A glutamate on a helix of the target, a Dabb family protein from Dyadobacter, sits against the CDR2 loop of a designed nanobody, accepting hydrogen bonds from the loop's backbone and a serine. All structures and binding changes described here are computed predictions, unconfirmed by measurement.

Target sequence: MFVHNVFFWLKEKDNEAAQQALLAGIKSLEAIESIESVYIGTPASTRRPVIDATYSFAEILVFADEAGHDVYQVHPLHKKFVEECAHLWEKVVIYDVEA

Starting nanobody: QVQLQESGGGLVQPGGSLRLSCAASGFTFGDHAMYWVRQAPEKGLEWVSTISVLFGFIYYKDSVKGRFTVSRDNAKNTLYLQMNSLKPEDAAQYYCAKMRLDGPDYYFLTEDNIYRGQGTQVTVSS

Predicted starting complex, target first:
């Protein structure tokens, strides 16, 4: 199992159009067949010193294996997502997990 | 070859207006999101506006919202930026841009990840 965890920081955190655009872009990835599960969210209400709640959106994608992730990375829909949305974010952090 | 050519810049007083144009060739213009970005002296590249294809939305940096209007004419392969109520902080070299999507790290809107033209200078004197 390969889990691709992506955290986005918007350039303009309070820009509602930017929020809606990024969310729509992340949702468009759901059509990519190699993705087994998709979870999309914002920071939860939990607050402790070890919790990083500074990101705008999280995208969590579950694949059967790394090969499925590699297919996703070169998929035309993924490239279109980056083309449409890359202007929105200032920071991206990725944690890939093998289980 | 992707080619982009900006025009329409100039000197204007605060509160004035300019209309920028961008002639595009070498790709299917109507199939791609297009950007306006700008660069002031000694500053990095700053995103200004996006006109989307996939989602049908138009996006603006908050500081220009309500003052700038992006549009495109796909029959003429031309991107436009109407700039009204110009402020001194809007002074910059303006570029139209298209994402490259073929580099090893194409996730960010940077000089390495875009096609752009020579730019057109917007100067706001006060």
């Amino acid at each position: 199992m390969f889990v691709h965890n992506v955290f986005f920081w918007l350039k303009e955190k309070d820009n509602e159009a930017a929020q809606q655009a990024l969310l729509a872009g992340i949702k468009s990835l759901e059509a990519i067949e190699s993705i087994e599960s998709v979870y999309i969210g914002t920071p939860a209400s939990t607050r402790r010193p070890v919790i990083d709640a500074t990101y705008s959106f999280a995208e969590i994608l579950v694949f059967a294996d790394e090969a499925g992730h590699d297919v996703y990375q070169v998929h035309p829909l993924h490239k279109k997502f980056v083309e449409e949305c890359a202007h929105l974010w200032e920071k991206v952090v990725i944690y890939d997990v093998e289980a | 070859q992707v080619q982009l050519q900006e025009s329409g810049g100039g000197l204007v007083q605060p509160g004035g207006s300019l209309r920028l144009s961008c002639a595009a060739s070498g790709f299917t213009f109507g199939d791609h999101a297009m950007y306006w970005v700008r660069q002031a002296p000694e500053k990095g590249l700053e995103w200004v506006s996006t006109i989307s294809v996939l989602f049908g939305f138009i996006y603006y940096k908050d500081s220009v919202k309500g003052r700038f209007t992006v549009s495109r004419d796909n029959a003429k392969n031309t991107l436009y930026l109407q700039m009204n109520s110009l402020k001194p902080e809007d002074a910059a070299q303006y570029y139209c841009a298209k994402m490259r999507l073929d580099g090893p790290d194409y996730y960010f809107l940077t000089e390495d990840n875009i096609y752009r033209g020579q730019g057109t200078q917007v100067t706001v004197s006060s």

Numbering is sequential along each chain, without an antibody scheme. The glutamate is target E84, with E83 and H87 nearby. Each round makes substitutions in the baseline, the best nanobody so far.

Round 1 makes H32E/S52R. Binder H32 in CDR1 rests on and hydrogen-bonds to target E83, while S52 in CDR2 hydrogen-bonds to target E84. The pair is predicted to be severely damaging. No reliable pose emerges, but E32 may repel target E83, and arginine may be too large for the serine's place.

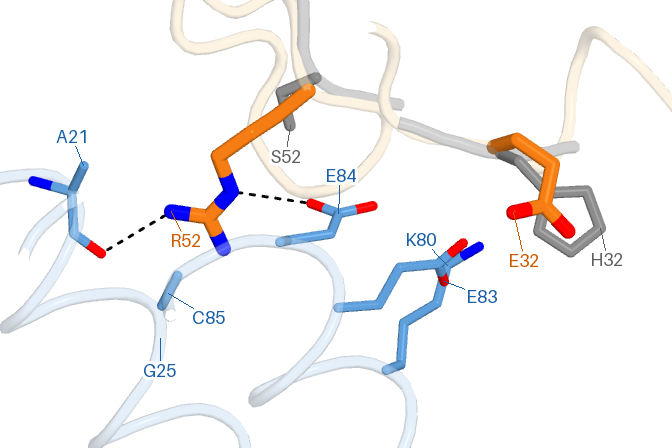
H32E/S52R near target E83 and E84, with old side chains gray, new ones orange and target residues blue. In every panel, a dashed line is a polar contact in that particular model; only those that persist from model to model count as bonds in the text.

Round 2, S52L/F55H, replaces the same serine and a CDR2 phenylalanine lying across target A24, G25, S28 and E84. The variant underperforms in silico, with no dependable placement. Leucine cannot supply the serine's side-chain hydrogen bond and histidine is more polar than phenylalanine, so either could be responsible.

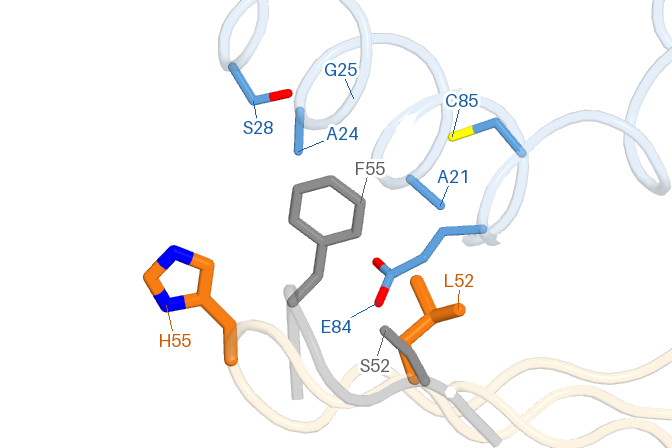
S52L/F55H with target A24, G25, S28 and E84.

In round 3, A33L/Y106L changes a CDR1 alanine touching target E84 and a CDR3 tyrosine touching target V82. This is expected to reduce affinity. The binding geometry is uncertain; crowding at binder position 33 and lost aromatic packing at 106 are both plausible.

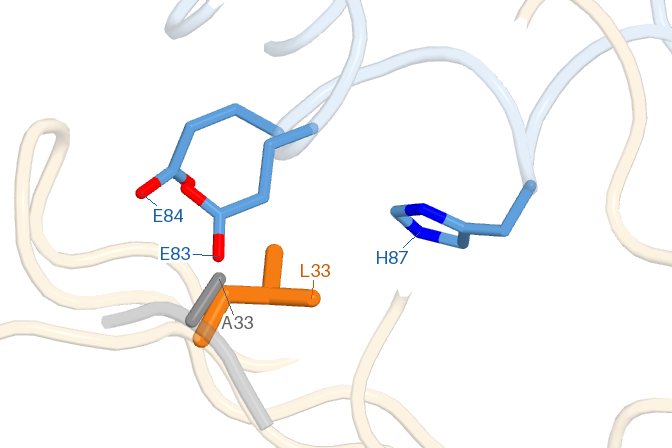
A33L beside target E83, E84 and H87.

Round 4 brings M99F/F108G to CDR3, where M99 contacts target E83 and A86, and F108 meets target W89, K91 and V92. The pair is predicted to be neutral and is not kept. F99 adds target V82, G108 only grazes the surface, and binder Y107 loses target H78 and V82. Gains may offset losses, or these contacts may matter little.

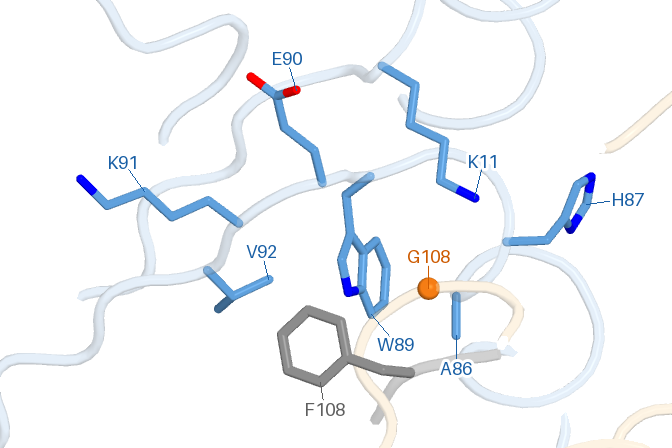
F108G with target W89, K91 and V92.

Round 5 tries V53D/L54I. Both original CDR2 residues hydrogen-bond to target E84 through their backbones, and L54 also leans on target K80 and E84. Predicted affinity is essentially unchanged. D53 forms a salt bridge with target K80 but approaches the like-charged E84, while I54 loses steady contact, suggesting an even trade.

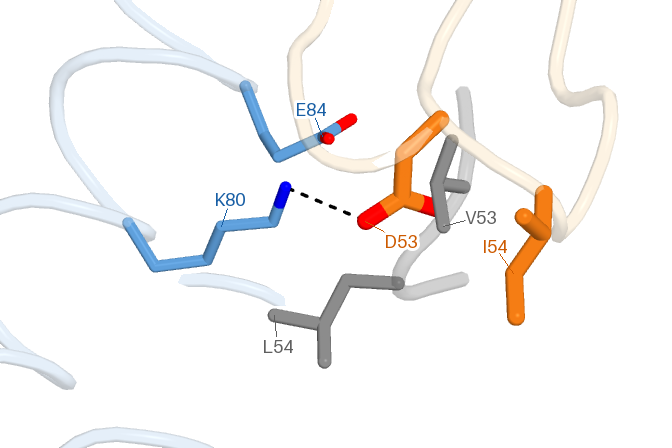
V53D/L54I beside target K80 and E84.

Round 6, L54I/L109F, alters that leucine again, along with a CDR3 leucine touching target H87. The substitutions are predicted to be tolerated, without gain. I54 keeps the leucine's contacts and F109 adds target A86, perhaps balancing a lost hydrogen bond from binder Y107 to target H78.

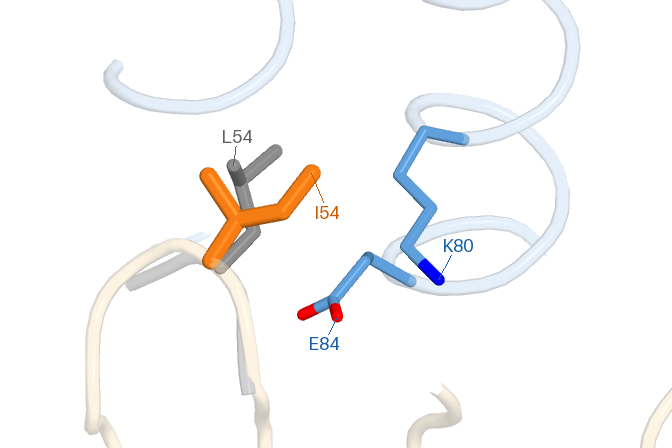
L54I with target K80 and E84.

Round 7 makes F55L alone, removing the ring from target A24, G25, S28 and E84. It matches the baseline in silico. Leucine retains target A24 and G25, while binder F57 and Y59 gain target A21 and L88, respectively. Neighbors apparently compensate for the smaller side chain.

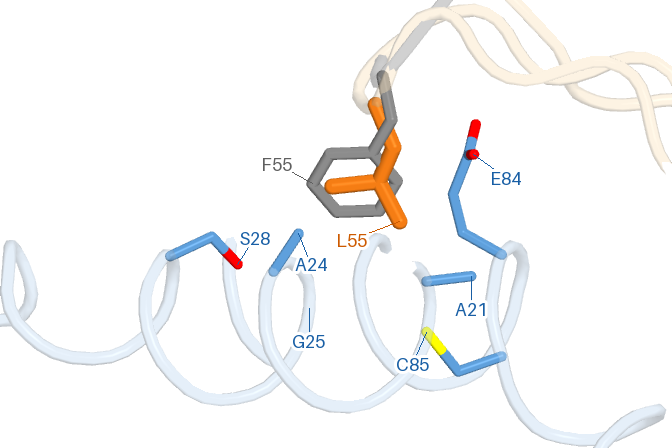
F55L facing target A24, G25, S28 and E84.

In round 8, F108M replaces the ring resting on target W89, K91 and V92. No appreciable change in affinity is expected. Methionine touches target W89 and E90, and binder F57 gains target A21. As with glycine, the ring at binder position 108 seems dispensable.

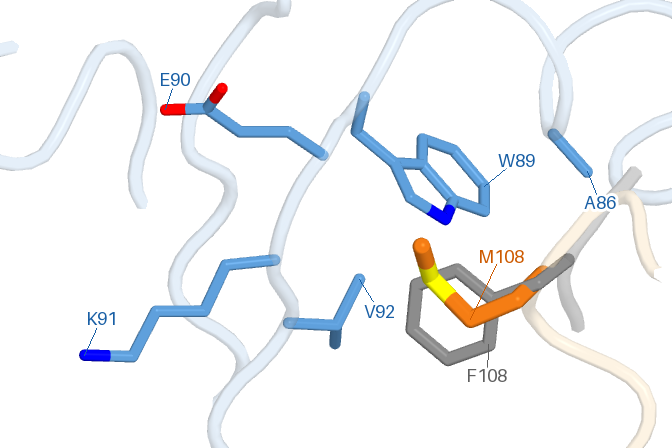
F108M near target W89, E90, K91 and V92.

Round 9, D31S/F55L, revisits the helix-facing phenylalanine and changes a CDR1 aspartate whose backbone hydrogen-bonds to target K80. The predicted effect is neutral. L55 again touches target A24 and G25, and S31 keeps the hydrogen bond, presumably because it needs only the backbone.

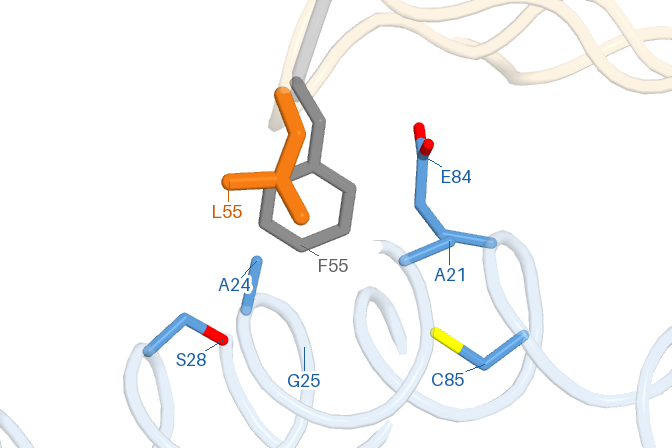
F55L with target A21, A24, G25 and S28.

Round 10 introduces T50L/L54R in CDR2. T50 lies against and hydrogen-bonds to target H87, while L54 contacts target K80 and E84. The pair is predicted to be strongly deleterious and yields no trustworthy pose. Losing the threonine hydroxyl, or placing a positive charge near target K80, could explain this.

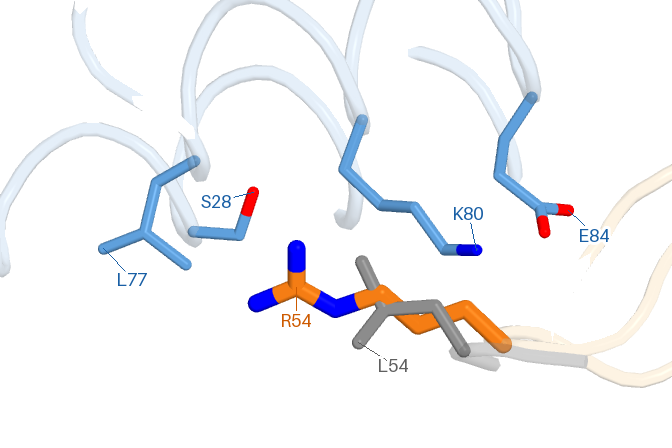
L54R near target K80 and E84.

Round 11 makes S52K alone, replacing the hydroxyl bonded to target E84. It is expected to reduce affinity sharply, and the complex cannot be modelled confidently. Although lysine complements glutamate in charge, every variant with arginine, leucine or lysine here fares worse, suggesting that space is too tight.

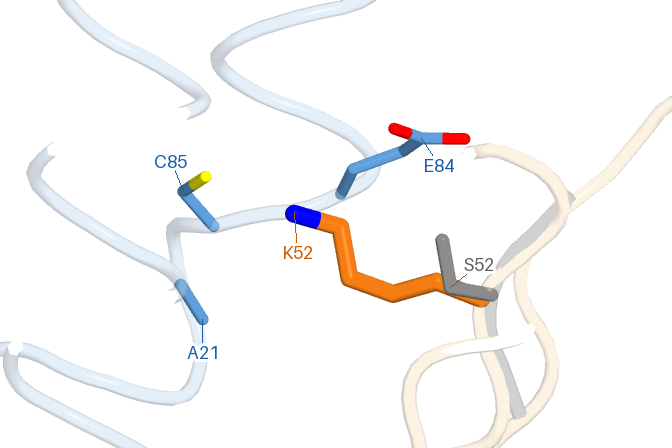
S52K among target A21, E84 and C85.

Round 12 isolates V53D, at the valine whose backbone bonds to target E84. The substitution is predicted to be neutral. The salt bridge to target K80 appears again, probably offset by repulsion from E84 and loss of the backbone bond.

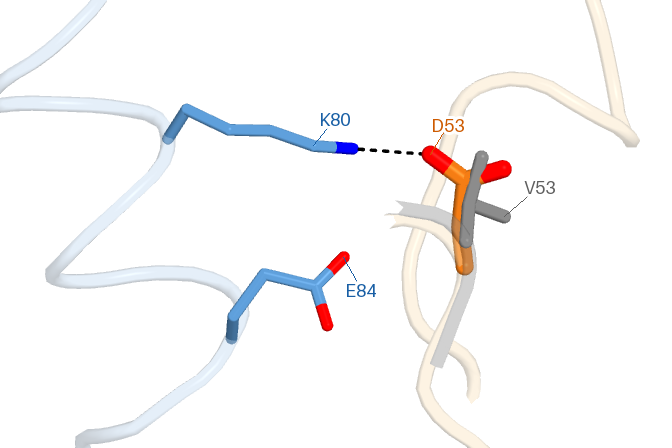
V53D beside target K80 and E84.

In round 13, M99R/L109F replaces the methionine on target E83 and A86 and the leucine on target H87. Computed performance is level with the baseline, still the starting design. R99 touches target E83 without a salt bridge, and F109 stays on target H87. Binder Y59 gains a hydrogen bond to that histidine, perhaps balancing packing lost by binder H32 and L101.

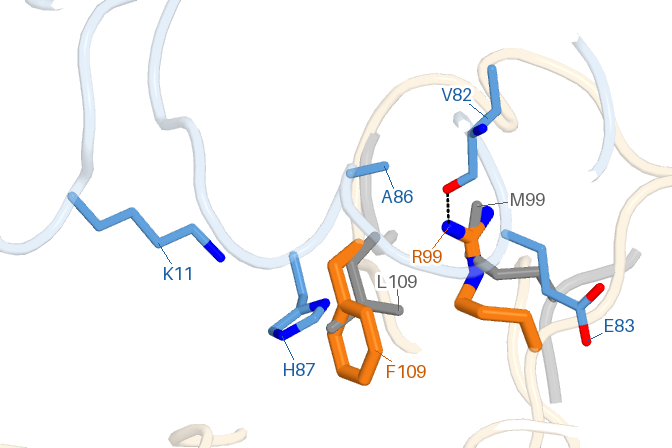
M99R/L109F with target E83, A86 and H87.

Round 14 makes Y35F in CDR1, where the tyrosine rests on target H87 and hydrogen-bonds to the backbone of target E83. The substitution is predicted to be beneficial and enters the baseline. F35 keeps the histidine contact; binder F57 and Y59 gain target A21 and L88, while binder L54 and F55 lose some packing. The hydroxyl may have cost more to bury than its hydrogen bond repaid.

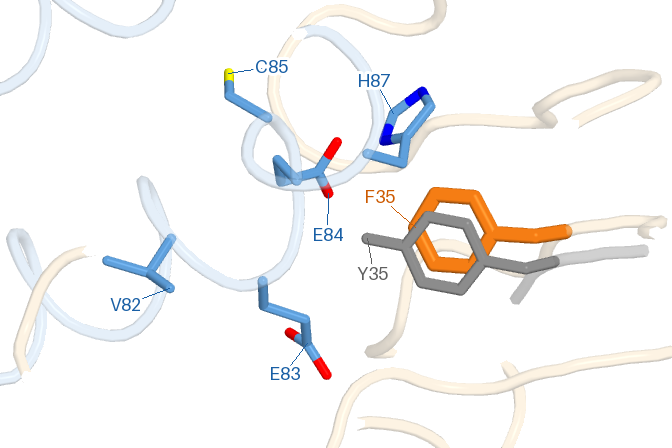
Y35F beside target E83 and H87.

Round 15 adds L54I/D112N. L54 now contacts only target E84, and D112 in CDR3 has no lasting target partner. The pair is predicted to be tolerated but no better, and is set aside. I54 reaches target K80, binder F55 regains target G25 and E84, and N112 remains unengaged. Extra contacts need not improve a design.

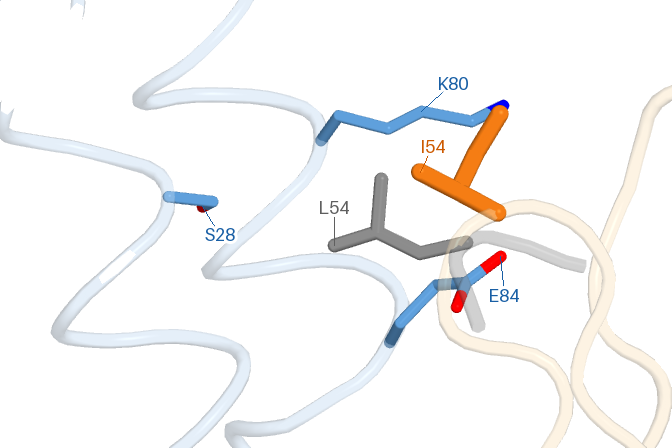
L54I with target S28, K80 and E84.

Round 16 tests P104V, at a CDR3 proline with no persistent target contact. Affinity is expected to stay about the same, so the baseline stands. Valine likewise finds no partner, which may explain the indifference, although binder F55 recovers target G25.

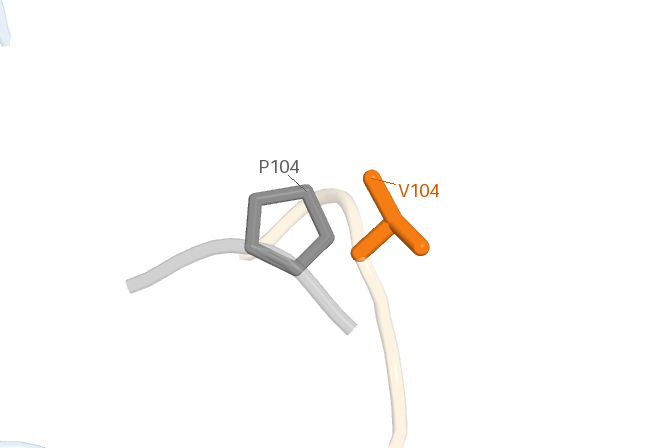
P104V, with the old binder laid onto the new pose and no target residue near enough to draw.

Round 17 combines L54I/P104V, changing the leucine on target E84 and the unengaged proline. This variant outperforms the baseline in silico and replaces it. The pose shifts: I54 adds target K80, and binder F55 leaves target A24 but gains G25, F81 and a backbone hydrogen bond to E84. V104 still has no steady contact. Both substitutions appeared in neutral variants, so they may act jointly through the shift, though the contacts do not show how.

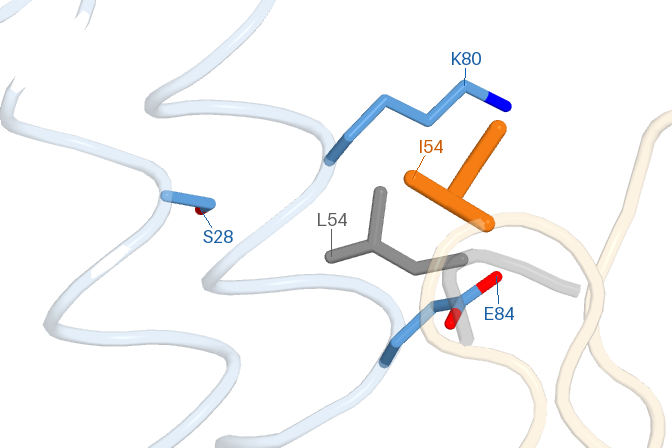
L54I near target S28, K80 and E84.

Round 18 makes F55L/F108M. F55 now contacts target G25, S28, F81, E84 and C85, whereas F108 only brushes target V92. The pair is predicted to be advantageous and is kept. L55 retains target G25 and E84, including the backbone bond, M108 has no stable contact, and binder S52 now touches target E84 without hydrogen bonding. Each substitution was neutral in the starting design, so the benefit may depend on their pairing or on the shifted pose.

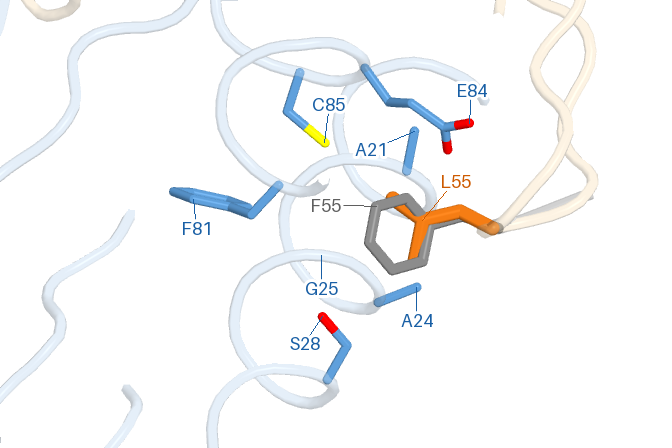
F55L among target G25, S28, F81, E84 and C85.

The best design overall carries Y35F/L54I/F55L/P104V/F108M. It far outperforms the starting nanobody in silico, and its interface is modelled with confidence.

Final nanobody: QVQLQESGGGLVQPGGSLRLSCAASGFTFGDHAMFWVRQAPEKGLEWVSTISVILGFIYYKDSVKGRFTVSRDNAKNTLYLQMNSLKPEDAAQYYCAKMRLDGVDYYMLTEDNIYRGQGTQVTVSS

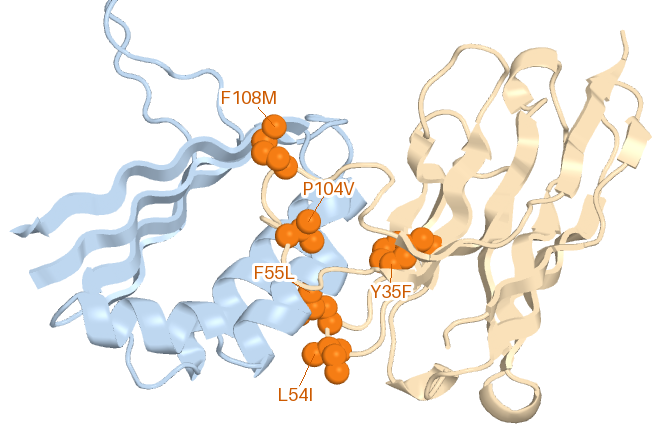
The final complex, with the target pale blue, the binder pale orange and substituted side chains as orange spheres.

For this target, the predictions favor a binder that holds target E84 with the backbone of residues 53 to 55, keeps a small serine at 52, and carries aliphatic side chains at 54 and 55. The latter substitutions gave gains only alongside P104V and F108M in CDR3. Around target H87, the favored binder residues are phenylalanine at 35, threonine at 50, aromatics at 47 and 59, and a hydrophobic side chain at 109. Binder H32, M99 and L101 cover target E83, while framework residues 60 to 62 engage target E12 and N15.

The predictions argue most directly against a long side chain at binder position 52, even one of complementary charge. H32E, F55H, A33L/Y106L and T50L/L54R also warrant caution, although their individual effects were not separated. A new salt bridge to target K80 offers no predicted gain when it also places a carboxylate beside target E84.